# Mutating an antibody Fv against the ParE toxin

The target was ParE from Actinomyces, the toxin of a type II ParDE toxin-antitoxin system. The site on it combined a largely hydrophobic helical surface with a neighboring strand.

Target sequence: MRSYVVRYLPRAQQELADAGLSVLEVSGDVDSAVRTVRHIVTVINSLSTMPSRHRVYTPSRSLSREYRYVRADQHLAFYWVDDESATVTVVRIIHVRADISRHLE

Starting Fv sequence: VH: QVQLVQSGAEVKKPGSSVKVSCKASGGLLLLYYIGWVRQAPGQGLEWMGVISLFDGKTDYPQRFQGRVTITADESTATAYMELRSLRSDDTAVYYCARRSLLSTDDGDDYYWGQGTLVTVSS VL: DIQMTQSPSSLSASVGDRVTITCRASDMISKSLNWYQHKPGEAPKLLIYSASNLQTGVPSRFSGSGSGTDFTLTINNLQPEDFATYYCQQSYPRISSFGGGTKVEIK

Here is the predicted structure of the unmutated complex.
């Protein structure tokens, strides 16, 4: 079983923090915010093994790279897999109700 | 932007303890390691330990094991460092610093608090 | 704990000089090494991370090299604001240590 290094682009790091802060703002409950962020990170950490098992995003328009994604509750994590370097790069963390086509290039 | 604001200077007697706070404005501590570093007068920087709220774990270098306790409270976005059984050579400026627990390009211990002078004298 | 041995402990230099500071780890740390600049009354400032990456906003006259156990910080064309103490740091997330520091003084 090959192990991949999972890393985050700066935009994805910010979006992860924003997801937690958004839950805190809406609920007023720190425990809910912590649980949301911990869940997203746990799902993303699972990409260290077999990261190509998840769906490829099929856009309505051409994108510059192939994106795969995984769902964590109300968020999607979009990522690239580079098998040569054994690296998973988390590019975006977007709410499931957002317009995904406007957030990917 | 996130800032780390530390509690004010303290004067302590030998044998007592001190607890320095480090408040992260505008954010969750969950995504960060919070580390503590001190510098005694005329000395270099000395690592004291770290906490992560993500897994609730702390790590301390051997020389501080048993004397230092690092805690954090996510509801107030505040980390604490307590040093017990103070001696005169514990007089130092104490810093907190944060780094992302996520694998990133940004380097380690990216933001530092302003420092807290703790003076131990009789 | 990994011991970081930094040399020299101090040096005297003139504006415009090239300065080299070395740091040796007691065990392999790959590229997990940072360089800091520290001036009295200020918090340490990160210059170089992951052995060779220049931190945003740091002048390009600073550079870092090395991997494994032997690392070097180089300051080209030394400027008046560069007179400070420099520290290397082994920067694993949960275990860290600093070198003893190198004080760079005006000649």
């Amino acid at each position: 079983m090959r192990s991949y290094v999972v890393r985050y682009l700066p935009r994805a790091q910010q979006e992860l923090a924003d997801a937690g802060l958004s839950v805190l703002e809406v609920s007023g409950d720190v425990d809910s915010a912590v649980r949301t962020v911990r869940h997203i990170v746990t799902v993303i950490n699972s990409l260290s093994t077999m990261p190509s098992r998840h769906r490829v995003y099929t856009p309505s328009r051409s994108l510059s790279r192939e994106y795969r994604y995984v769902r964590a509750d109300q968020h999607l994590a979009f990522y690239w897999v580079d098998d040569e370097s054994a690296t998973v790069t988390v590019v975006r963390i977007i709410h499931v109700r957002a317009d995904i086509s406007r957030h990917l290039e | 932007q996130v800032q780390l604001v530390q509690s004010g200077a303290e004067v302590k007697k030998p044998g007592s303890s001190v607890k320095v706070s480090c408040k992260a404005s505008g954010g969750l501590l969950l995504l960060y390691y919070i580390g503590w570093v001190r510098q005694a007068p005329g000395q270099g920087l000395e690592w004291m330990g770290v906490i992560s709220l993500f897994d609730g774990k702390t790590d301390y270098p051997q020389r501080f094991q048993g004397r230092v306790t690092i805690t954090a409270d996510e509801s107030t976005a505040t980390a604490y460092m307590e040093l017990r059984s103070l001696r005169s050579d514990d007089t130092a400026v104490y810093y907190c610093a944060r780094r992302s627990l996520l694998s990133t390009d940004d380097g380690d211990d990216y933001y530092w608090g302003q420092g807290t002078l703790v003076t131990v004298s009789s | 704990d990994i011991q970081m041995t930094q040399s020299p402990s101090s040096l005297s230099a003139s504006v415009g000089d090239r300065v080299t500071i070395t740091c040796r780890a007691s065990d392999m740390i790959s590229k997990s090494l940072n360089w800091y600049q520290h001036k009295p009354g200020e918090a340490p400032k990160l210059l170089i991370y992951s052995a060779s990456n220049l931190q945003t906003g740091v002048p390009s006259r600073f550079s870092g090299s090395g991997s494994g156990t032997d690392f070097t910080l180089t300051i080209n064309n030394l400027q008046p604001e560069d007179f400070a103490t420099y520290y290397c740091q082994q920067s694993y997330p949960r275990i860290s240590s600093f070198g003893g520091g190198t004080k760079v003084e005006i000649k």

Residues are numbered sequentially along each chain, not by an antibody convention. The target's helices presented Q13, L16, A17, G20, L21, V34, V37, R38 and V41, and its strand presented R7 and Y8. In the starting model, heavy-chain loops CDR-H1 and CDR-H2 lay against the helices, while CDR-H3 reached the strand.

All structures here were modelled, and every effect on binding came from a computed interface score rather than an experiment. Each step mutated the best design so far, called the incumbent, and was compared with it.

## Step 1: Heavy-chain L to T at position 31

Mutating L to T at heavy-chain position 31 decreased predicted affinity. This CDR-H1 leucine had rested against target L16, A17 and V37, whereas the threonine could not be placed with confidence. A shorter, more polar side chain probably covered that hydrophobic patch less well. The starting design remained the incumbent.

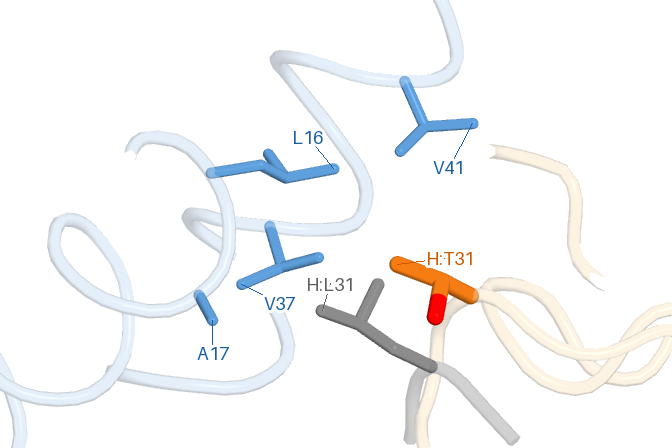
Heavy-chain L to T at position 31, with the old side chain in gray, the new one in orange and target L16, A17, V37 and V41 in blue. Only one of the repeated predictions is pictured each time, with dashes for its possible hydrogen bonds; the text follows the consensus of the predictions, so the two can differ.

## Step 2: Heavy-chain L to V at position 101

The mutation L to V at heavy-chain position 101 was far superior by the score. Neither residue made steady contact with the target from this CDR-H3 position, but the adjacent heavy-chain L102 gained packing against target V41. The smaller, β-branched valine may have acted indirectly by adjusting the loop, although the contacts alone did not explain so large an effect. Heavy-chain V101 was carried forward.

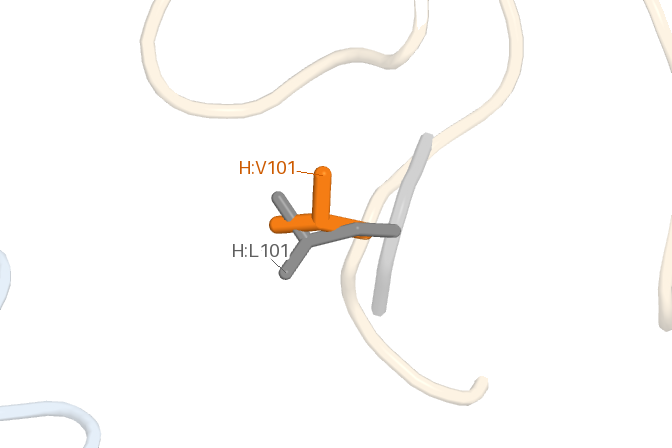
Heavy-chain L to V at position 101, with no target residue near enough to be drawn.

## Step 3: Heavy-chain D to N at position 55 and S to R at position 100

Predicted affinity was much lower with heavy-chain D to N at position 55 and S to R at position 100. The CDR-H2 aspartate had only grazed target R38, as the CDR-H3 serine had target Q13, and neither replacement was reliably positioned. Removing a negative charge near an arginine could have hurt, as could crowding the glutamine with a long cation. Neither mutation was kept.

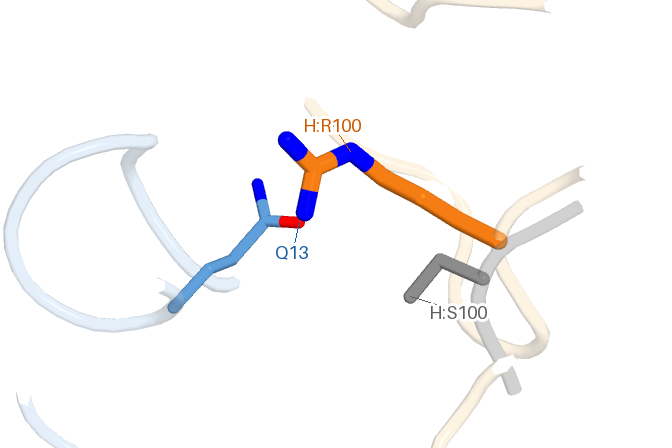
Heavy-chain S to R at position 100 beside target Q13, with the variant overlaid on the earlier design's pose.

## Step 4: Heavy-chain G to N at position 26, L to E at position 28 and L to W at position 53

Together, these mutations were strongly disfavored by the calculation. In CDR-H1, G26 had lightly touched target Q14, and L28 had packed against target A17, G20 and L21. In CDR-H2, L53 had formed a backbone hydrogen bond to target R38. The new residues had no dependable placement. A glutamate facing nonpolar surface was a plausible liability, but its effect could not be separated from the others.

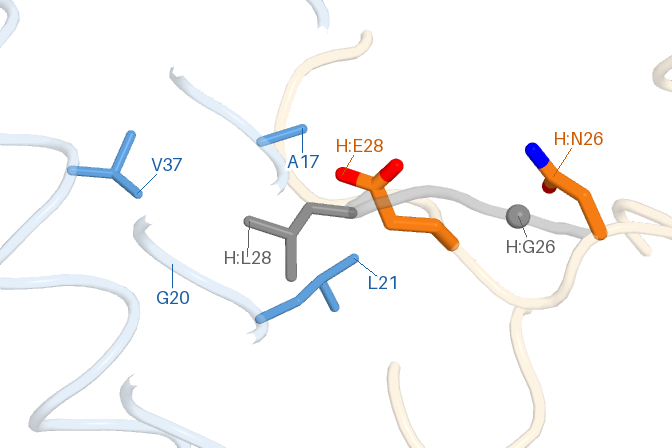
Heavy-chain L to E at position 28 and G to N at position 26, with target A17, G20, L21 and V37.

## Step 5: Heavy-chain L to Y at position 28 and D to V at position 105

Pairing heavy-chain L to Y at position 28 with D to V at position 105 increased predicted affinity. The tyrosine retained packing against target A17 and L21, though not G20. In CDR-H3, the valine gave up the aspartate's salt bridge to target R7, packed against R7 and L9, and made a main-chain hydrogen bond with target Y8. Closer pairing with the strand may have outweighed the lost charge interaction, but neither mutation was tested alone.

Elsewhere, heavy-chain Y32 gained a hydrogen bond to target Q13, while heavy-chain F54 and E74 gained packing against target V37 and L24, respectively. Heavy-chain L30 lost its packing with target V34, heavy-chain L102 its packing with target V41, and heavy-chain L53 its hydrogen bond to target R38. Both mutations entered the incumbent.

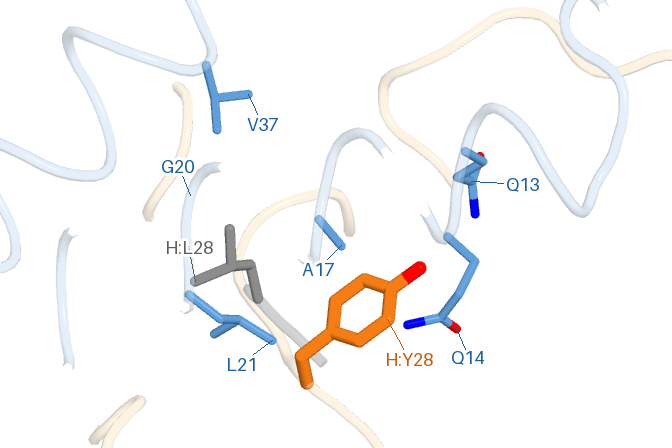
Heavy-chain L to Y at position 28, with target Q13, Q14, A17, G20, L21 and V37.

## Step 6: Heavy-chain T to L at position 104

T to L at heavy-chain position 104 gave a design far inferior by the score. The CDR-H3 threonine had made only glancing contact with target R7, Y8 and Q13, and the leucine's placement was uncertain. Such slight contacts did not explain the size of the decline. The incumbent kept threonine.

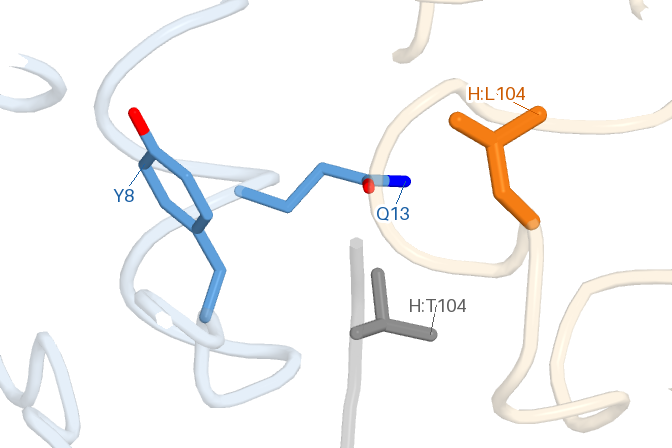
Heavy-chain T to L at position 104 near target Y8 and Q13, superimposed on the earlier design's pose.

## Step 7: Heavy-chain Y to H at position 28, L to N at position 30 and F to Y at position 54

With this combination, predicted affinity decreased sharply. Heavy-chain Y28 had covered target A17 and L21, and heavy-chain L30 had covered target G20 and V37. In CDR-H2, F54 had packed against target V37, R38 and V41, with a backbone hydrogen bond to R38. The model left the replacements unresolved. Each added polarity over a mostly hydrophobic surface, which may have made burial more costly.

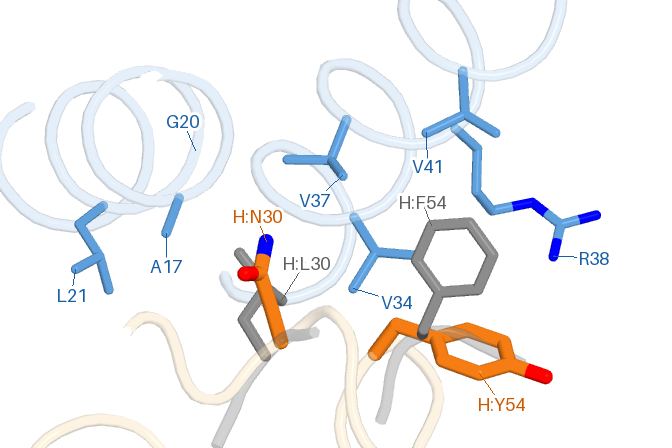
Heavy-chain F to Y at position 54 and L to N at position 30, overlaid on the earlier pose near target G20, V34, V37, R38 and V41.

## Step 8: Heavy-chain Y to L at position 28, F to L at position 54 and T to L at position 104

The calculation strongly disfavored this set of leucines, although each contacted the target. Heavy-chain L28 packed against target G20 and L21 instead of A17 and L21. Heavy-chain L54 retained the interactions with target R38 and V41 but not V37, and heavy-chain L104 packed against target Y8 and Q13.

Heavy-chain L30 also regained target V34, while framework E74 lost target L24. Removing aromatic surface may have weakened the fit, but no single mutation could be blamed.

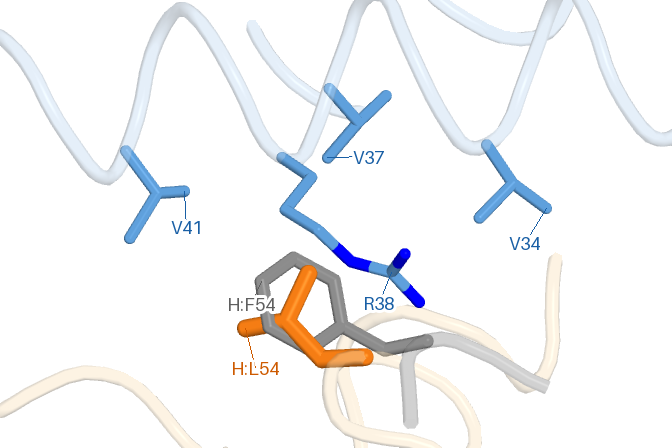
Heavy-chain F to L at position 54, with target V34, V37, R38 and V41.

## Step 9: Heavy-chain L to V at position 30, F to L at position 54 and T to L at position 104

This variant had much lower predicted affinity than the incumbent, and its new contacts could not be assigned. The mutations shrank the side chains at heavy-chain positions 30 and 54, both of which had packed against target V37, so coverage of the helix may have suffered. However, heavy-chain L104 had been strongly disfavored alone in the same incumbent and could have accounted for the result.

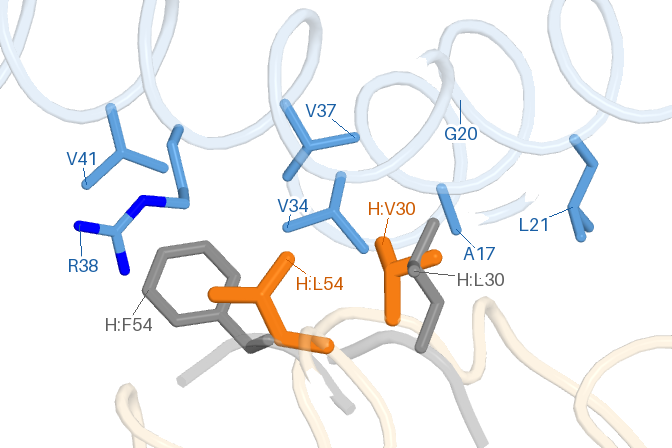
Heavy-chain F to L at position 54 and L to V at position 30, laid onto the earlier pose near target G20, V34, V37, R38 and V41.

## Step 10: Heavy-chain L to D at position 30, L to R at position 53 and L to F at position 102

By the score, this design was far inferior, and it gave no trustworthy geometry for the new residues. Aspartate replaced a leucine lying against target G20 and V37, and arginine replaced one that only brushed target V34. Phenylalanine enlarged the CDR-H3 residue that had fitted against target Y8, Q13 and L16. Charge near nonpolar surface and excess bulk were both possible causes.

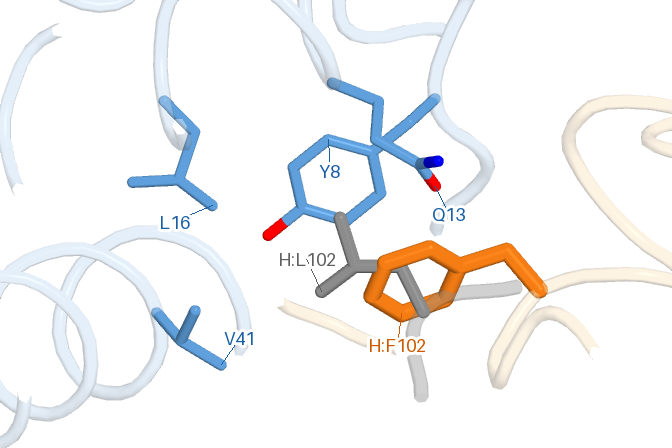
Heavy-chain L to F at position 102, superimposed on the earlier pose with target Y8, Q13, L16 and V41.

## Step 11: Heavy-chain L to Y at position 31 and L to I at position 102

Heavy-chain L to Y at position 31, together with L to I at position 102, greatly decreased predicted affinity. The original leucines had converged on target L16 from CDR-H1 and CDR-H3, but neither successor was confidently located. Tyrosine adds bulk and a hydroxyl, while isoleucine branches closer to the backbone. Either might have spoiled the fit around that target leucine.

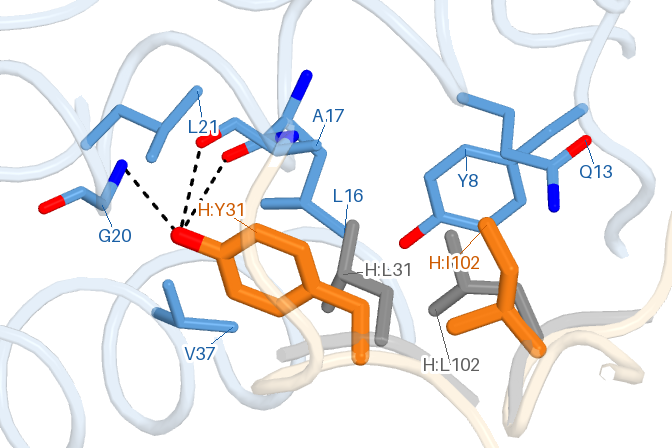
Heavy-chain L to Y at position 31 and L to I at position 102, near target Y8, Q13, L16, A17 and V37.

## Step 12: Heavy-chain Y to W at position 32

Y to W at heavy-chain position 32 was strongly disfavored by the calculation. The CDR-H1 tyrosine had hydrogen-bonded to target Q13, and the model did not establish where tryptophan would sit. Tryptophan is larger and lacks the phenolic hydroxyl, so the result suggested that aromatic character alone was insufficient here.

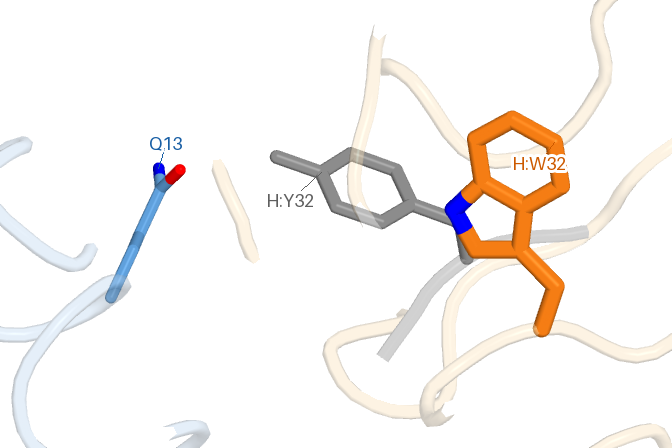
Heavy-chain Y to W at position 32 beside target Q13.

## Step 13: Heavy-chain Y to I at position 28 and F to D at position 54

With heavy-chain Y to I at position 28 and F to D at position 54, predicted affinity was far lower. The mutations removed the rings covering target A17 and L21 and target V37, R38 and V41, respectively, leaving no well-defined contacts in their place. Aspartate could in principle pair with target R38, but it was probably a poor partner for the nearby valines. The design from step 5 remained the incumbent.

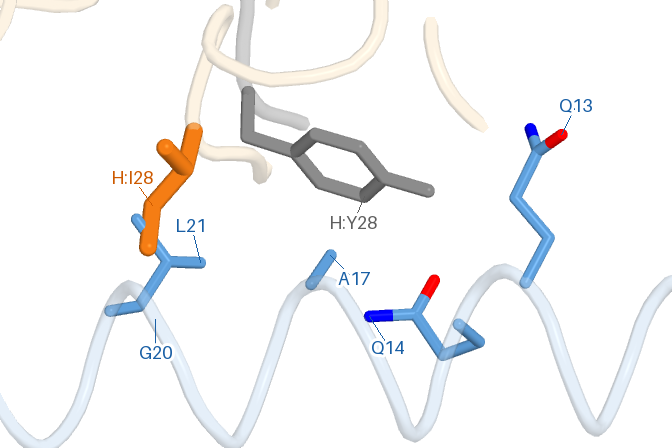
Heavy-chain Y to I at position 28, overlaid on the earlier pose with target Q13, Q14, A17, G20 and L21.

## Step 14: Heavy-chain D to W at position 55, S to K at position 103 and T to L at position 104

This combination was superior by the score. Heavy-chain D55 had by now formed a salt bridge with target R38, which the tryptophan merely skimmed. Heavy-chain K103 preserved serine's main-chain hydrogen bond with target Y8, an interaction that does not directly involve the side chain. Heavy-chain L104 turned marginal contact into packing against target Y8 and Q13, and heavy-chain L30 regained target V34.

Because that leucine at position 104 had been strongly disfavored alone, its effect apparently depended on the changes at position 55, position 103 or both. The contacts did not reveal how. All three mutations were carried forward.

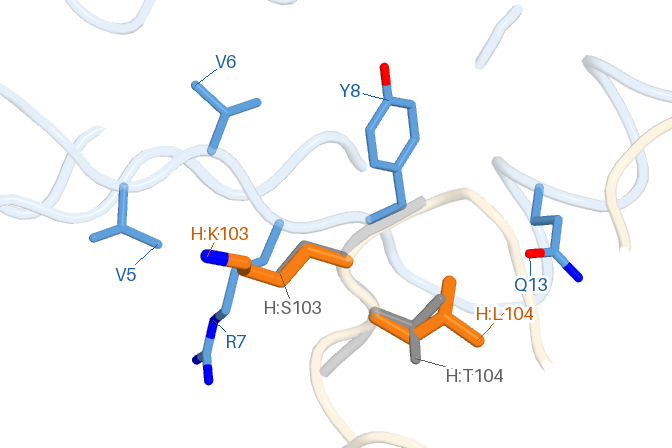
Heavy-chain S to K at position 103 and T to L at position 104, with target V5, V6, R7, Y8 and Q13.

## Step 15: Heavy-chain L to V at position 102

L to V at heavy-chain position 102 left predicted affinity essentially unchanged. The shorter valine still packed against target Y8 but no longer against Q13 or L16, and heavy-chain Y28 lost a hydrogen bond to target Q13. The contacts did not explain why these losses cost so little. The incumbent retained leucine.

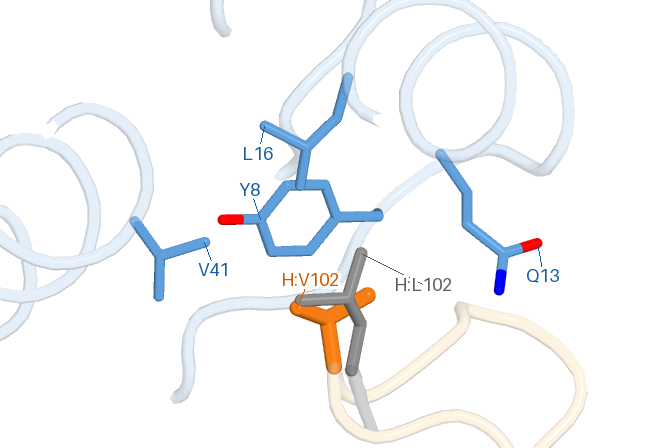
Heavy-chain L to V at position 102, with target Y8, Q13, L16 and V41.

## Step 16: Heavy-chain L to Q at position 30, K to D at position 103 and L to M at position 104

A large decrease in predicted affinity followed these mutations, none of which was modelled with certainty. Heavy-chain L30 had packed against target G20, V34 and V37, a surface offering little to glutamine's amide. That mismatch was one possible cause, alongside the charge reversal beside the target strand and the more flexible methionine near target Y8 and Q13. The incumbent was retained.

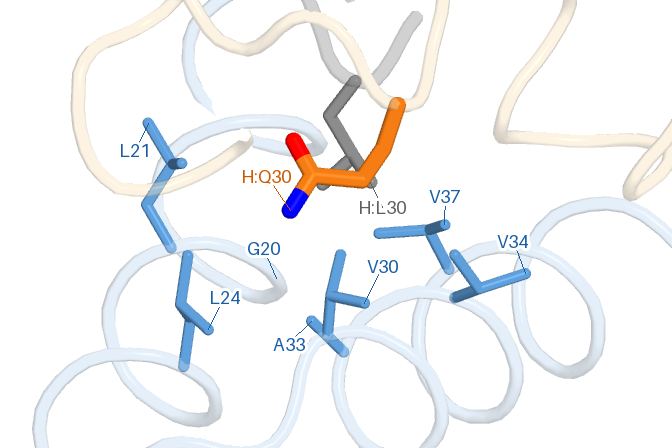
Heavy-chain L to Q at position 30, laid onto the earlier pose near target G20, L21, V34 and V37.

## The resulting design

The best design was the one from step 14, far superior to the start by the score. Its heavy chain carried Y28, W55, V101, K103, L104 and V105, and its light-chain sequence was unchanged. Its interface was predicted with confidence.

Final Fv sequence: VH: QVQLVQSGAEVKKPGSSVKVSCKASGGYLLLYYIGWVRQAPGQGLEWMGVISLFWGKTDYPQRFQGRVTITADESTATAYMELRSLRSDDTAVYYCARRSVLKLVDGDDYYWGQGTLVTVSS VL: DIQMTQSPSSLSASVGDRVTITCRASDMISKSLNWYQHKPGEAPKLLIYSASNLQTGVPSRFSGSGSGTDFTLTINNLQPEDFATYYCQQSYPRISSFGGGTKVEIK

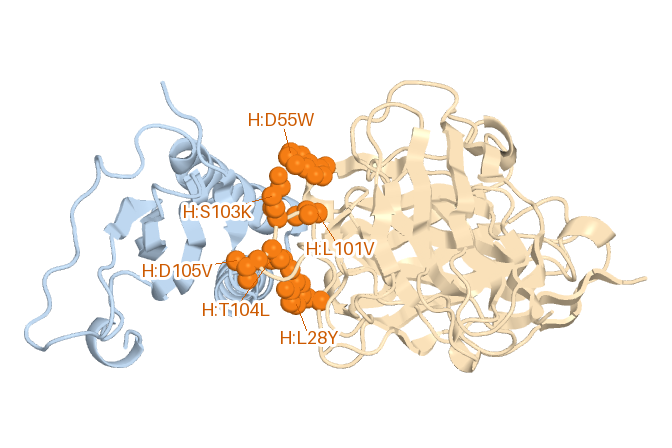
The final complex, with the target in pale blue, the binder in pale orange and side chains differing from the start as orange spheres.

## What the predictions favored

Against the target helices, the predictions favored hydrophobic and aromatic heavy-chain residues: Y28 over target A17 and L21, L30 and L31 around target V37, and F54 against target V37, R38 and V41. Framework E74 extended this surface to target L21 and L24. Target Q13 provided a polar focus, hydrogen-bonding with heavy-chain Y28, Y32 and S100.

At the strand, the favored design paired the backbone of heavy-chain K103 and V105 with target Y8, supported by nonpolar side chains at heavy-chain positions 102, 104 and 105. Valine was strongly favored over leucine at heavy-chain position 101 despite lacking steady target contact, and it was tolerated at position 102.

The clearest heavy-chain choices to avoid were threonine at position 31, tryptophan at position 32, and leucine at position 104 on its own, since it was favored only alongside W55 and K103. Variants replacing heavy-chain L30 or F54, often with polar or charged residues, were also consistently disfavored, although each carried other mutations.